# Side-chain swaps in a nanobody against a nucleotidyltransferase

The target is a nucleotidyltransferase from the Terrabacteria group.

Target sequence: MEEKQLRQILRALREELNTALGEECVENIILYGSRARGDARDDSDIDVLIVLRNNFKYGAMLKKTSRVVAKLSLENDVVISRAFATRQQYEQSKIPFLMNVRREGIAV

Starting nanobody, numbered sequentially along its chain: EVQLVESGGGLVQAGESLRLSCAASGSTFGIDIMGWYRQPPGKQREGVAAITDTGDIVYAESVKGRFAISKANAKNTVYLQMNSLRPEDTAVYYCKVFKGKSSYWGQGTQVTVSS

Modelled complex:
Amino acid sequence: MEEKQLRQILRALREELNTALGEECVENIILYGSRARGDARDDSDIDVLIVLRNNFKYGAMLKKTSRVVAKLSLENDVVISRAFATRQQYEQSKIPFLMNVRREGIAV
Amino acid sequence: EVQLVESGGGLVQAGESLRLSCAASGSTFGIDIMGWYRQPPGKQREGVAAITDTGDIVYAESVKGRFAISKANAKNTVYLQMNSLRPEDTAVYYCKVFKGKSSYWGQGTQVTVSS
Repeated sequence: MEEKQLRQILRALREELNTALGEECVENIILYGSRARGDARDDSDIDVLIVLRNNFKYGAMLKKTSRVVAKLSLENDVVISRAFATRQQYEQSKIPFLMNVRREGIAV
Repeated sequence: EVQLVESGGGLVQAGESLRLSCAASGSTFGIDIMGWYRQPPGKQREGVAAITDTGDIVYAESVKGRFAISKANAKNTVYLQMNSLRPEDTAVYYCKVFKGKSSYWGQGTQVTVSS
């Protein structure tokens, strides 16, 4: 996957998530994993952390975002994998997953 | 920890129909997207259709109006009804499911459409 195509997919994801969730809901979207590190294969997932301004129920957020993820994954022949955290969790949590995202992630 | 078994592939003539099935087993609670990708000979894998746990459906433009995706929730099974098949639909068809931040692929089933 070319870097230009990756950027276009991530821009579309941000726009459609803002529409689906409301622009005041999404604080930031962080690319992480192999595509952020630069060691991705062509068939690697696009791993994103969706940072939310407000508290949320994880299952509800999966349901609210599933159409956007399915659409963009299918239209671009990719697999988009998503995780969620509040801004406070992203910035302050000592859970290894979020520590790794802070260390290697790229804001979109 | 999700296993996927595709079935229904085969050799058919142009204009005929096939129905693919994909049964998910194992830890299936929390699957939120099920779908189909395909890889034509000598080409990269491309998306075909997806269905969400809330019933939203997405199709690739090349298959709209000819293919229909559906699911049987009680059986954790997704189907792809493929009508008006064309030689360019020839591919290995893969089932794909998403479960949270994880995803799983099936082994694939060959569909060959002859003129």

Every structure here is computed rather than measured, so each effect on binding is a prediction.

## I to L at position 33

The binder's I33, in CDR1, rests against S66, V69 and A70 on a target helix. Swapping it for L leaves predicted binding about the same, and the starting design remains the incumbent.

L33 keeps only the A70 contact, and the pose shifts. Among other changes, the salt bridge from binder D32 to target R82 gives way to one from binder K96 to target D77. Gains and losses may roughly cancel.

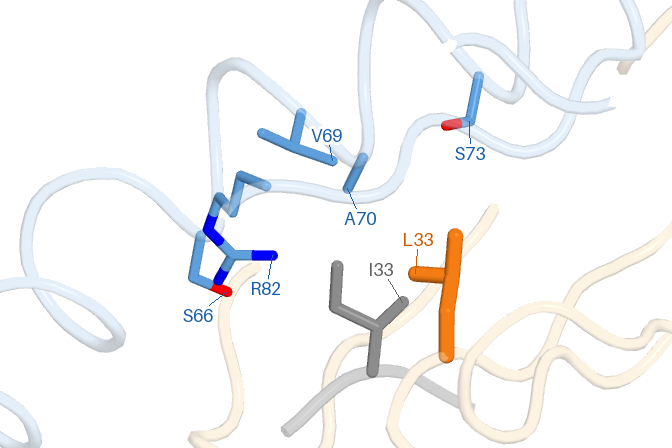
I to L at position 33 beside target S66, V69 and A70, with the old side chain gray, the new one orange and target residues blue. Each close-up shows one of several predicted models, with close polar atoms joined by dashes; the text goes by what most predictions agree on, which may be fewer bonds.

## D to S at position 56, S to A at position 103

In CDR2, D56 lies against target R67, while S103 in CDR3 grazes target D45 and V79. The calculation disfavors the pair of swaps, and neither is kept.

S56 still meets R67, and A103 settles against V79. Removing a negative charge beside an arginine may be the cost, though the two effects cannot be separated.

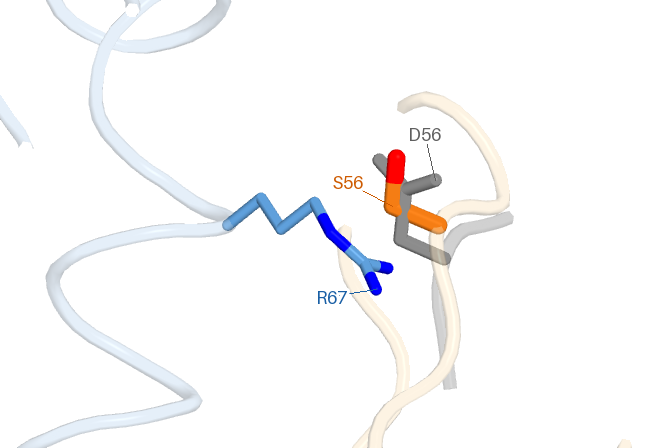
D to S at position 56, with target R67.

## I to V at position 33, V to G at position 58

I33 covers target S66, V69 and A70, and V58 in CDR2 meets K71 and L74 farther along that helix. With both shortened, the variant is far less likely to bind, by the model, and is dropped.

No reliable pose emerges. Trimming two hydrophobic side chains plausibly leaves too little to hold the helix, and glycine may also loosen the backbone.

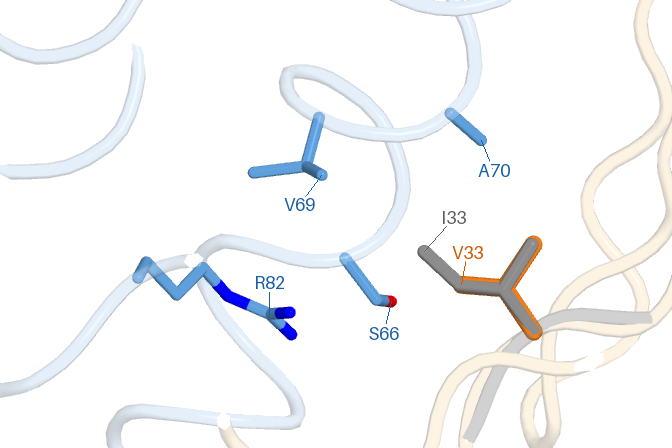
I to V at position 33, laid onto the earlier design's pose near target S66, V69 and A70.

## I to T at position 57, K to R at position 101

I57 in CDR2 has no consistent target contact, and K101 in CDR3 only brushes target S81, R82 and F97. This variant is favored by the calculation and becomes the incumbent.

T57 just reaches target R67, whereas R101 packs against target A83 and F97. Arginine's flat guanidinium group suits an aromatic neighbor and may explain the gain, but neither swap is tested alone.

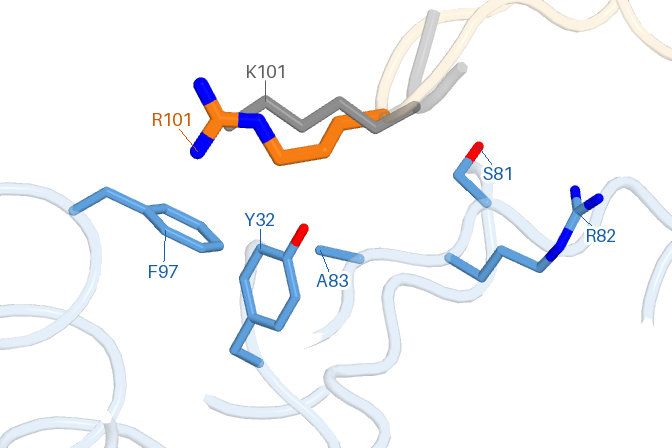
K to R at position 101, among target S81, R82, A83 and F97.

## D to N at position 32, T to A at position 57

D32 in CDR1 forms a salt bridge with target R82, and T57 lightly touches target R67. The calculation strongly disfavors these swaps, so the incumbent stands.

N32 hardly reaches R82, A57 stays marginal, and binder V58 loses target K71. The missing charge pair is the likeliest cause, since asparagine resembles aspartate in shape but is neutral.

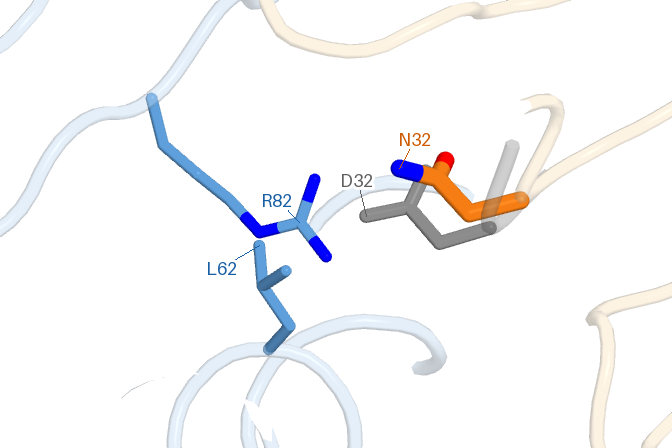
D to N at position 32, near target L62 and R82.

## T to V at position 54, D to P at position 56

Both positions lie in CDR2, with T54 against target K63 and D56 against target R67. By the model, binding becomes far less likely, and both swaps are discarded.

The variant cannot be placed with confidence. Proline restricts the backbone and lacks an amide hydrogen, so it may distort the loop.

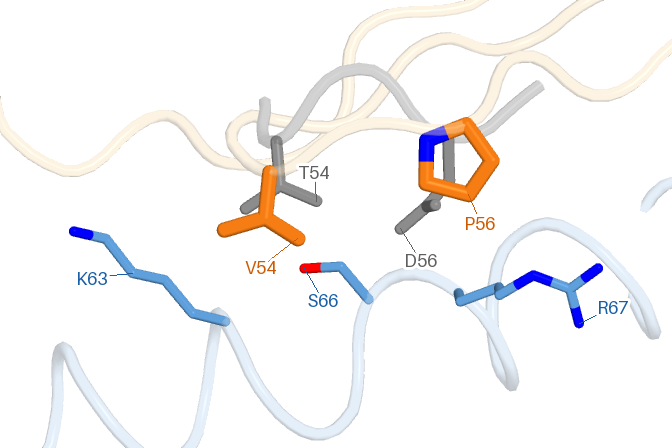
T to V at position 54 and D to P at position 56, with target K63, S66 and R67.

## Y to H at position 59, G to L at position 100

Y59 in CDR2 skims target L74, and G100 in CDR3 skims target R82. The double swap is disfavored by the calculation and is not carried forward.

H59 remains peripheral, while L100 gains a contact with target Y58. The contacts do not explain the decline; perhaps CDR3 needs glycine's flexibility.

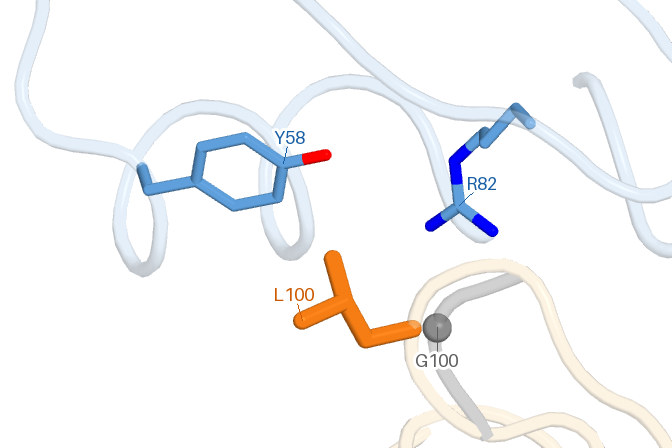
G to L at position 100, with target Y58 and R82.

## K to Y at position 96

K96, at the base of CDR3, leans on target V79. Tyrosine here makes the nanobody more likely to bind, by the model, and joins the incumbent.

Y96 itself makes no persistent target contact. However, binder Y37 gains a hydrogen bond to the backbone of target S73, and binder F98 now also meets target I80 and S81. The benefit seems indirect, possibly from the ring positioning its neighbors or from removing a partly buried charge.

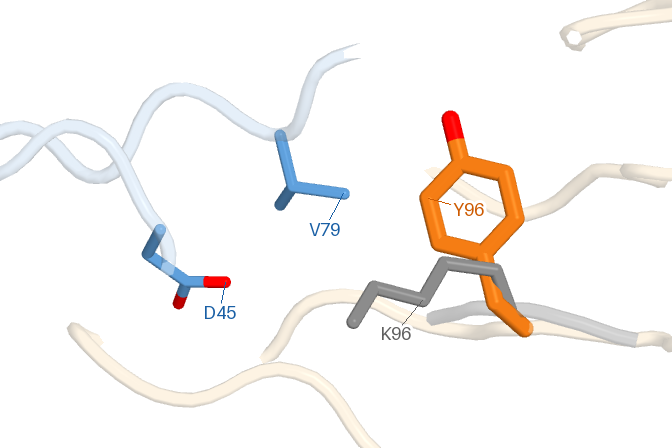
K to Y at position 96, near target D45 and V79.

## I to L at position 33, R to S at position 101

I33 sits on target S66, V69 and A70. R101 packs against target A83 and F97, and its backbone hydrogen bonds to target S81. The calculation disfavors replacing the two, and the incumbent holds.

L33 retains only A70 and S101 only the backbone bond, while other contacts rearrange along the helix. Because L33 was about neutral in the starting design, the lost arginine packing is the stronger suspect.

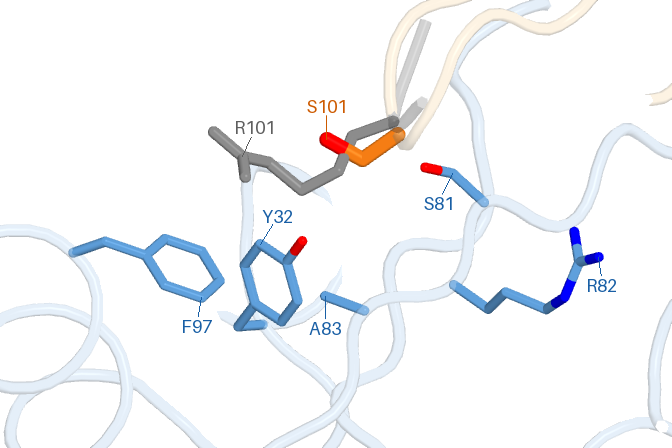
R to S at position 101, beside target S81, A83 and F97.

## D to E at position 56, F to W at position 98

D56 touches target R67, and F98 in CDR3 lies along the target strand at V79, I80 and S81. Together the swaps are favored by the calculation, and both are carried forward.

E56 preserves the charge and the R67 contact. W98 spans target V69, S73 and V79 and hydrogen bonds to the backbone of I80. Elsewhere, binder E46 and Y96 gain contacts while Y37 and R101 lose some. The indole, larger than a phenyl ring and able to donate a hydrogen bond, probably helps, though E56 may contribute.

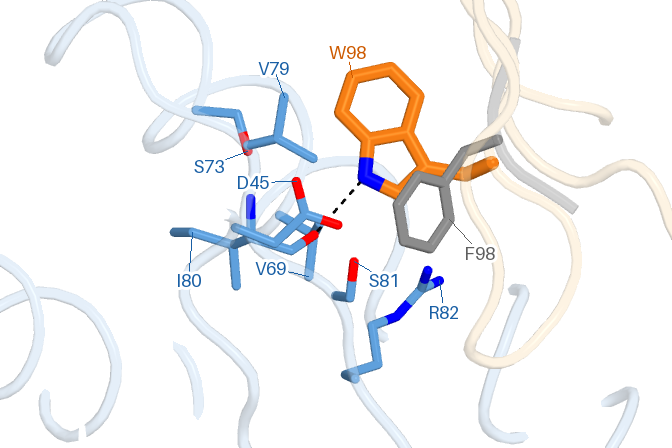
F to W at position 98, among target V69, S73, V79 and I80.

## I to N at position 33

The branched hydrocarbon of I33 contacts target S66, V69 and A70. With asparagine there, the variant is less likely to bind, by the model, and is set aside.

N33 touches S66 and hydrogen bonds to its backbone, and binder D32 also bonds to that serine. These polar gains apparently fail to repay the lost packing against V69 and A70.

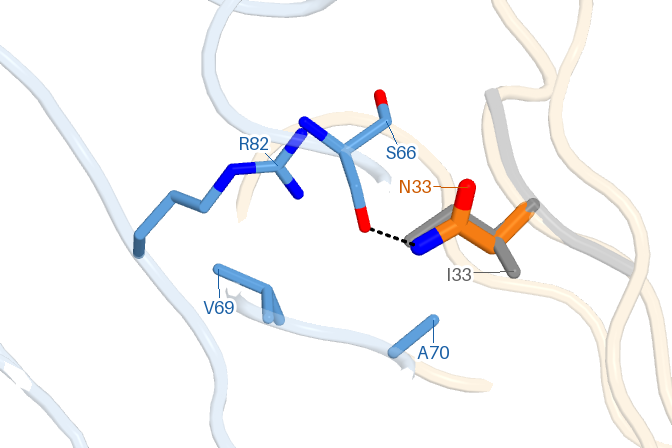
I to N at position 33, facing target S66, V69 and A70.

## T to V at position 54

In the incumbent, T54 makes only glancing contact with target K63. The calculation is essentially indifferent to valine, so threonine stays.

V54 has no lasting target contact, suggesting that this position contributes little. That points to proline, or the combination, as the trouble in the earlier swap of positions 54 and 56.

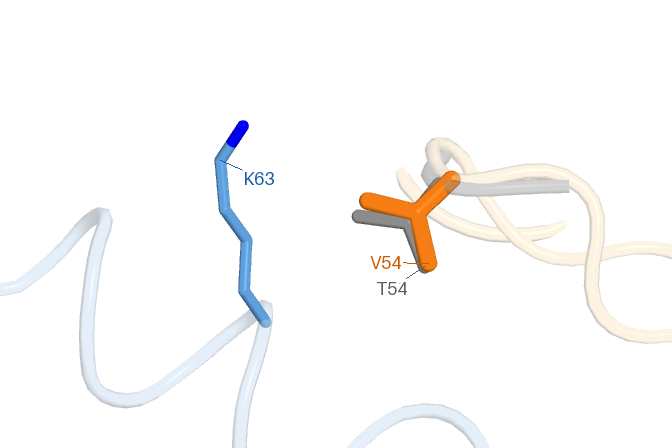
T to V at position 54, near target K63.

## I to Y at position 33

This swap puts an aromatic ring where I33 meets target S66, V69 and A70. It is strongly disfavored by the calculation and is not adopted.

Y33 keeps only A70. Binder D32 and W98 pick up contacts, but hydrogen bonds from W98 to target I80 and from binder S103 to target D45 disappear. The ring is probably too bulky and disturbs its neighbors.

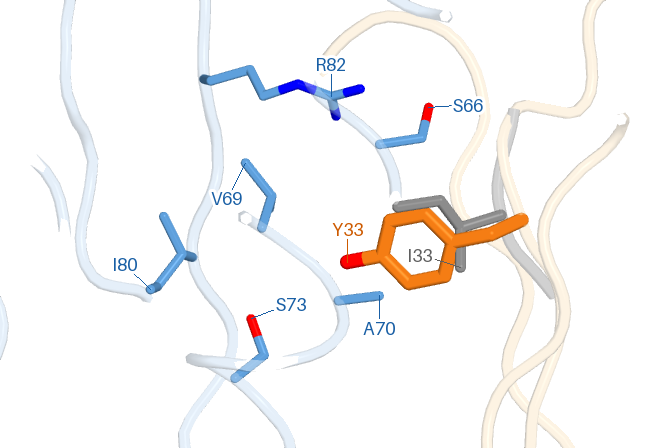
I to Y at position 33, with target S66, V69, A70 and I80.

## D to N at position 32, S to I at position 102

D32 pairs with target R82, while S102 in CDR3 has no regular partner on the target. By the model, this variant is much less likely to bind, leaving the incumbent in place.

N32 still hydrogen bonds to R82, and I102 remains unengaged. Binder W98 loses its backbone partner, and E46 and Y96 lose packing. Both variants containing N32 fare badly, which suggests that the charge matters, although each carries a second swap.

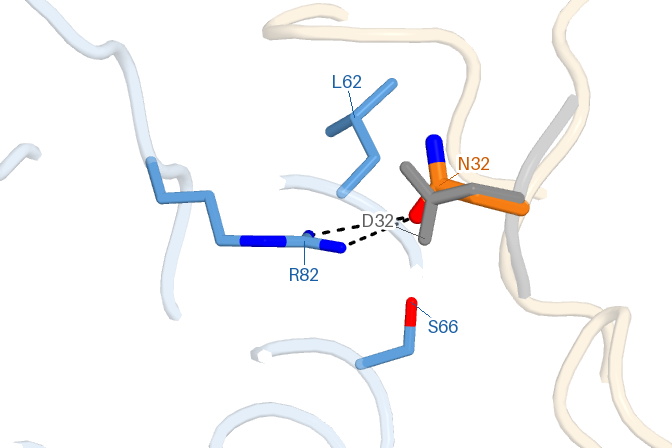
D to N at position 32, beside target L62, S66 and R82.

## I to K at position 33

Lysine brings a positive charge to the spot where I33 packs against target S66, V69 and A70. The calculation disfavors it heavily, and isoleucine is retained.

K33 holds only A70 and sits close to target R82. Repulsion between like charges probably compounds the loss of hydrophobic contact.

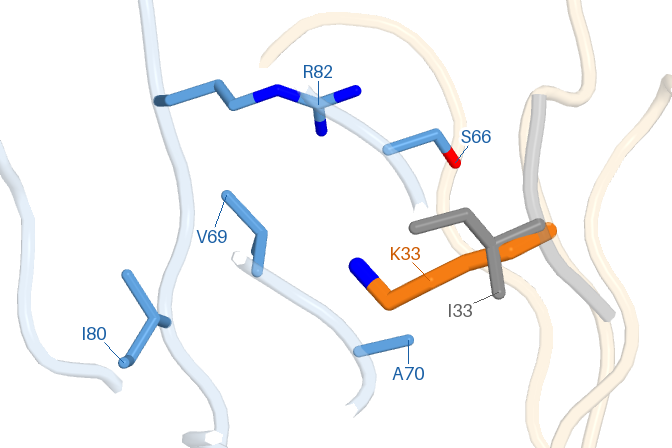
I to K at position 33, with target V69, A70 and R82.

## S to G at position 103

In the incumbent, S103 hydrogen bonds to target D45. Removing its side chain makes binding more likely, by the model, and G103 is kept.

Glycine has no stable contact with the target, so the contacts do not account for the gain. Extra backbone freedom may let CDR3 sit more comfortably.

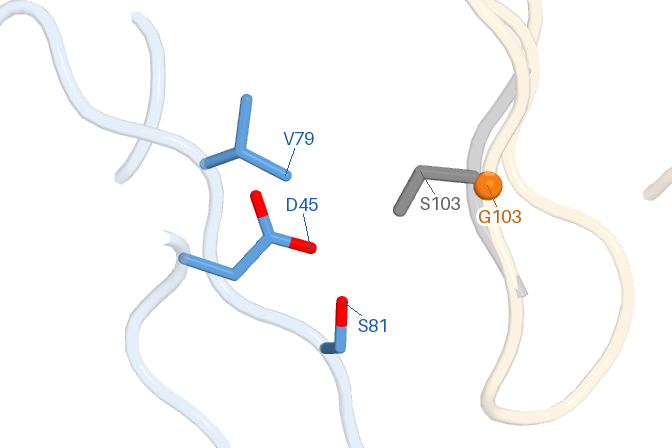
S to G at position 103, near target D45, V79 and S81.

## V to I at position 58

V58 rests on target K71 and L74. Lengthening it to isoleucine is neither favored nor disfavored to any clear degree by the calculation, so valine remains.

I58 keeps both contacts and adds target A70. The site seems to have room for another carbon without rewarding it.

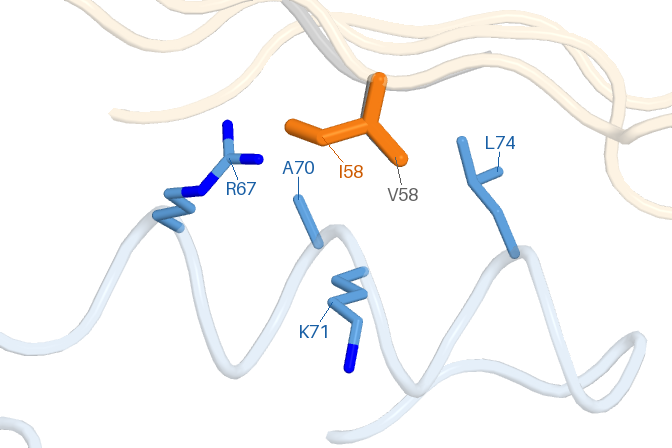
V to I at position 58, against target A70, K71 and L74.

## D to W at position 32, W to F at position 98

D32 makes the salt bridge to target R82. W98 contacts target V69 and V79 and bonds to the backbone of I80. The resulting variant is far less likely to bind, by the model, and is rejected.

W32 lies on target G59, L62 and K63, and F98 moves to target S81 and R82. The new packing apparently cannot replace the salt bridge and the indole's contacts, though each swap's share is unknown.

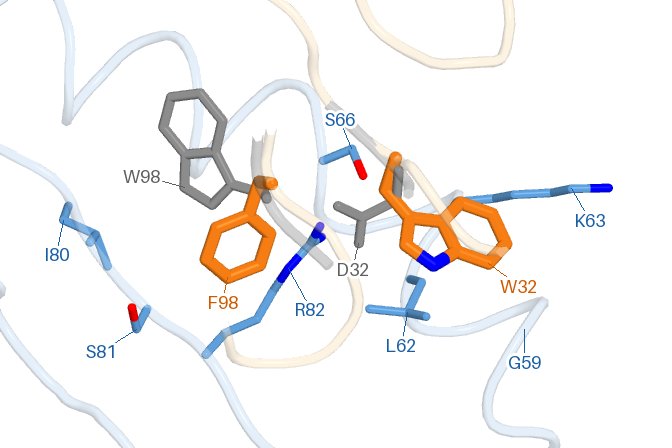
D to W at position 32 and W to F at position 98, with target G59, L62, K63, I80, S81 and R82.

## D to E at position 32, T to K at position 52

D32 engages target R82, and T52 in CDR2 sits against target S66. Lengthening both side chains is strongly disfavored by the calculation, and the incumbent is unchanged.

There is no dependable pose to interpret. Glutamate may misplace the charge, or lysine may crowd a target helix that already carries positive K63 and R67.

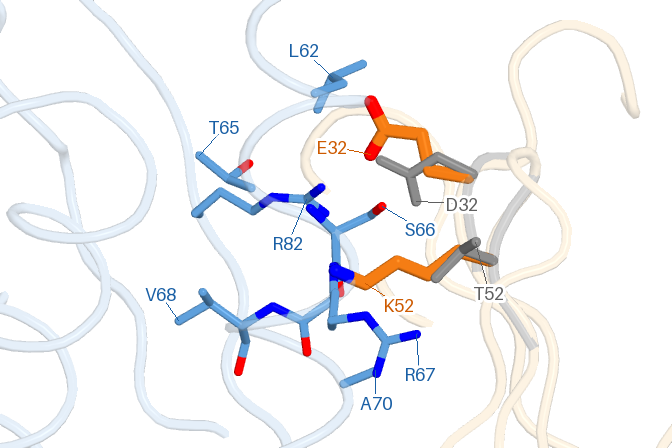
D to E at position 32 and T to K at position 52, laid onto the earlier design's pose near target S66, R67 and R82.

## The resulting design and what the target wants

The best design carries six swaps: D to E at position 56, I to T at 57, K to Y at 96, F to W at 98, K to R at 101 and S to G at 103. By the model, it is far more likely to bind than the start, and its interface is predicted with confidence.

Final sequence: EVQLVESGGGLVQAGESLRLSCAASGSTFGIDIMGWYRQPPGKQREGVAAITDTGETVYAESVKGRFAISKANAKNTVYLQMNSLRPEDTAVYYCYVWKGRSGYWGQGTQVTVSS

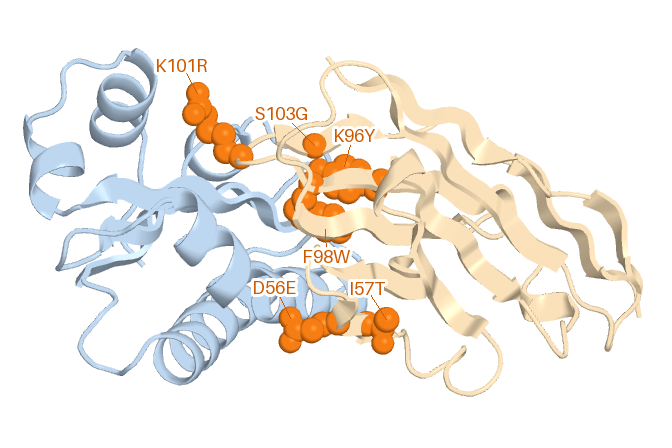
The whole final complex, with the target pale blue, the binder pale orange and side chains that differ from the start as orange spheres.

Along the target helix, the predictions favor medium-sized aliphatic side chains on the binder: I33 against S66, V69 and A70, and V58 against K71 and L74. Leucine at 33 and isoleucine at 58 are each tolerated as single swaps. The favored designs also set acidic binder residues against the target's basic ones, with D32 bridging to R82, E56 beside R67 and the unvaried D53 bridging to K63.

At the target strand, the predictions favor aromatic residues. Binder Y96, W98 and the unvaried framework residues Y37 and W105 gather around target V79, with W98 also bonding to the backbone of target I80. Farther along CDR3, the preferred design has R101 against target A83 and F97, and glycine at 103.

The calculation argues against asparagine, lysine or tyrosine at binder position 33. It also disfavors the paired swaps that replace D32, put proline at 56 or strip the side chain from 58. An added contact is an uncertain guide: several disfavored variants gain one, while the favored G103 gives one up.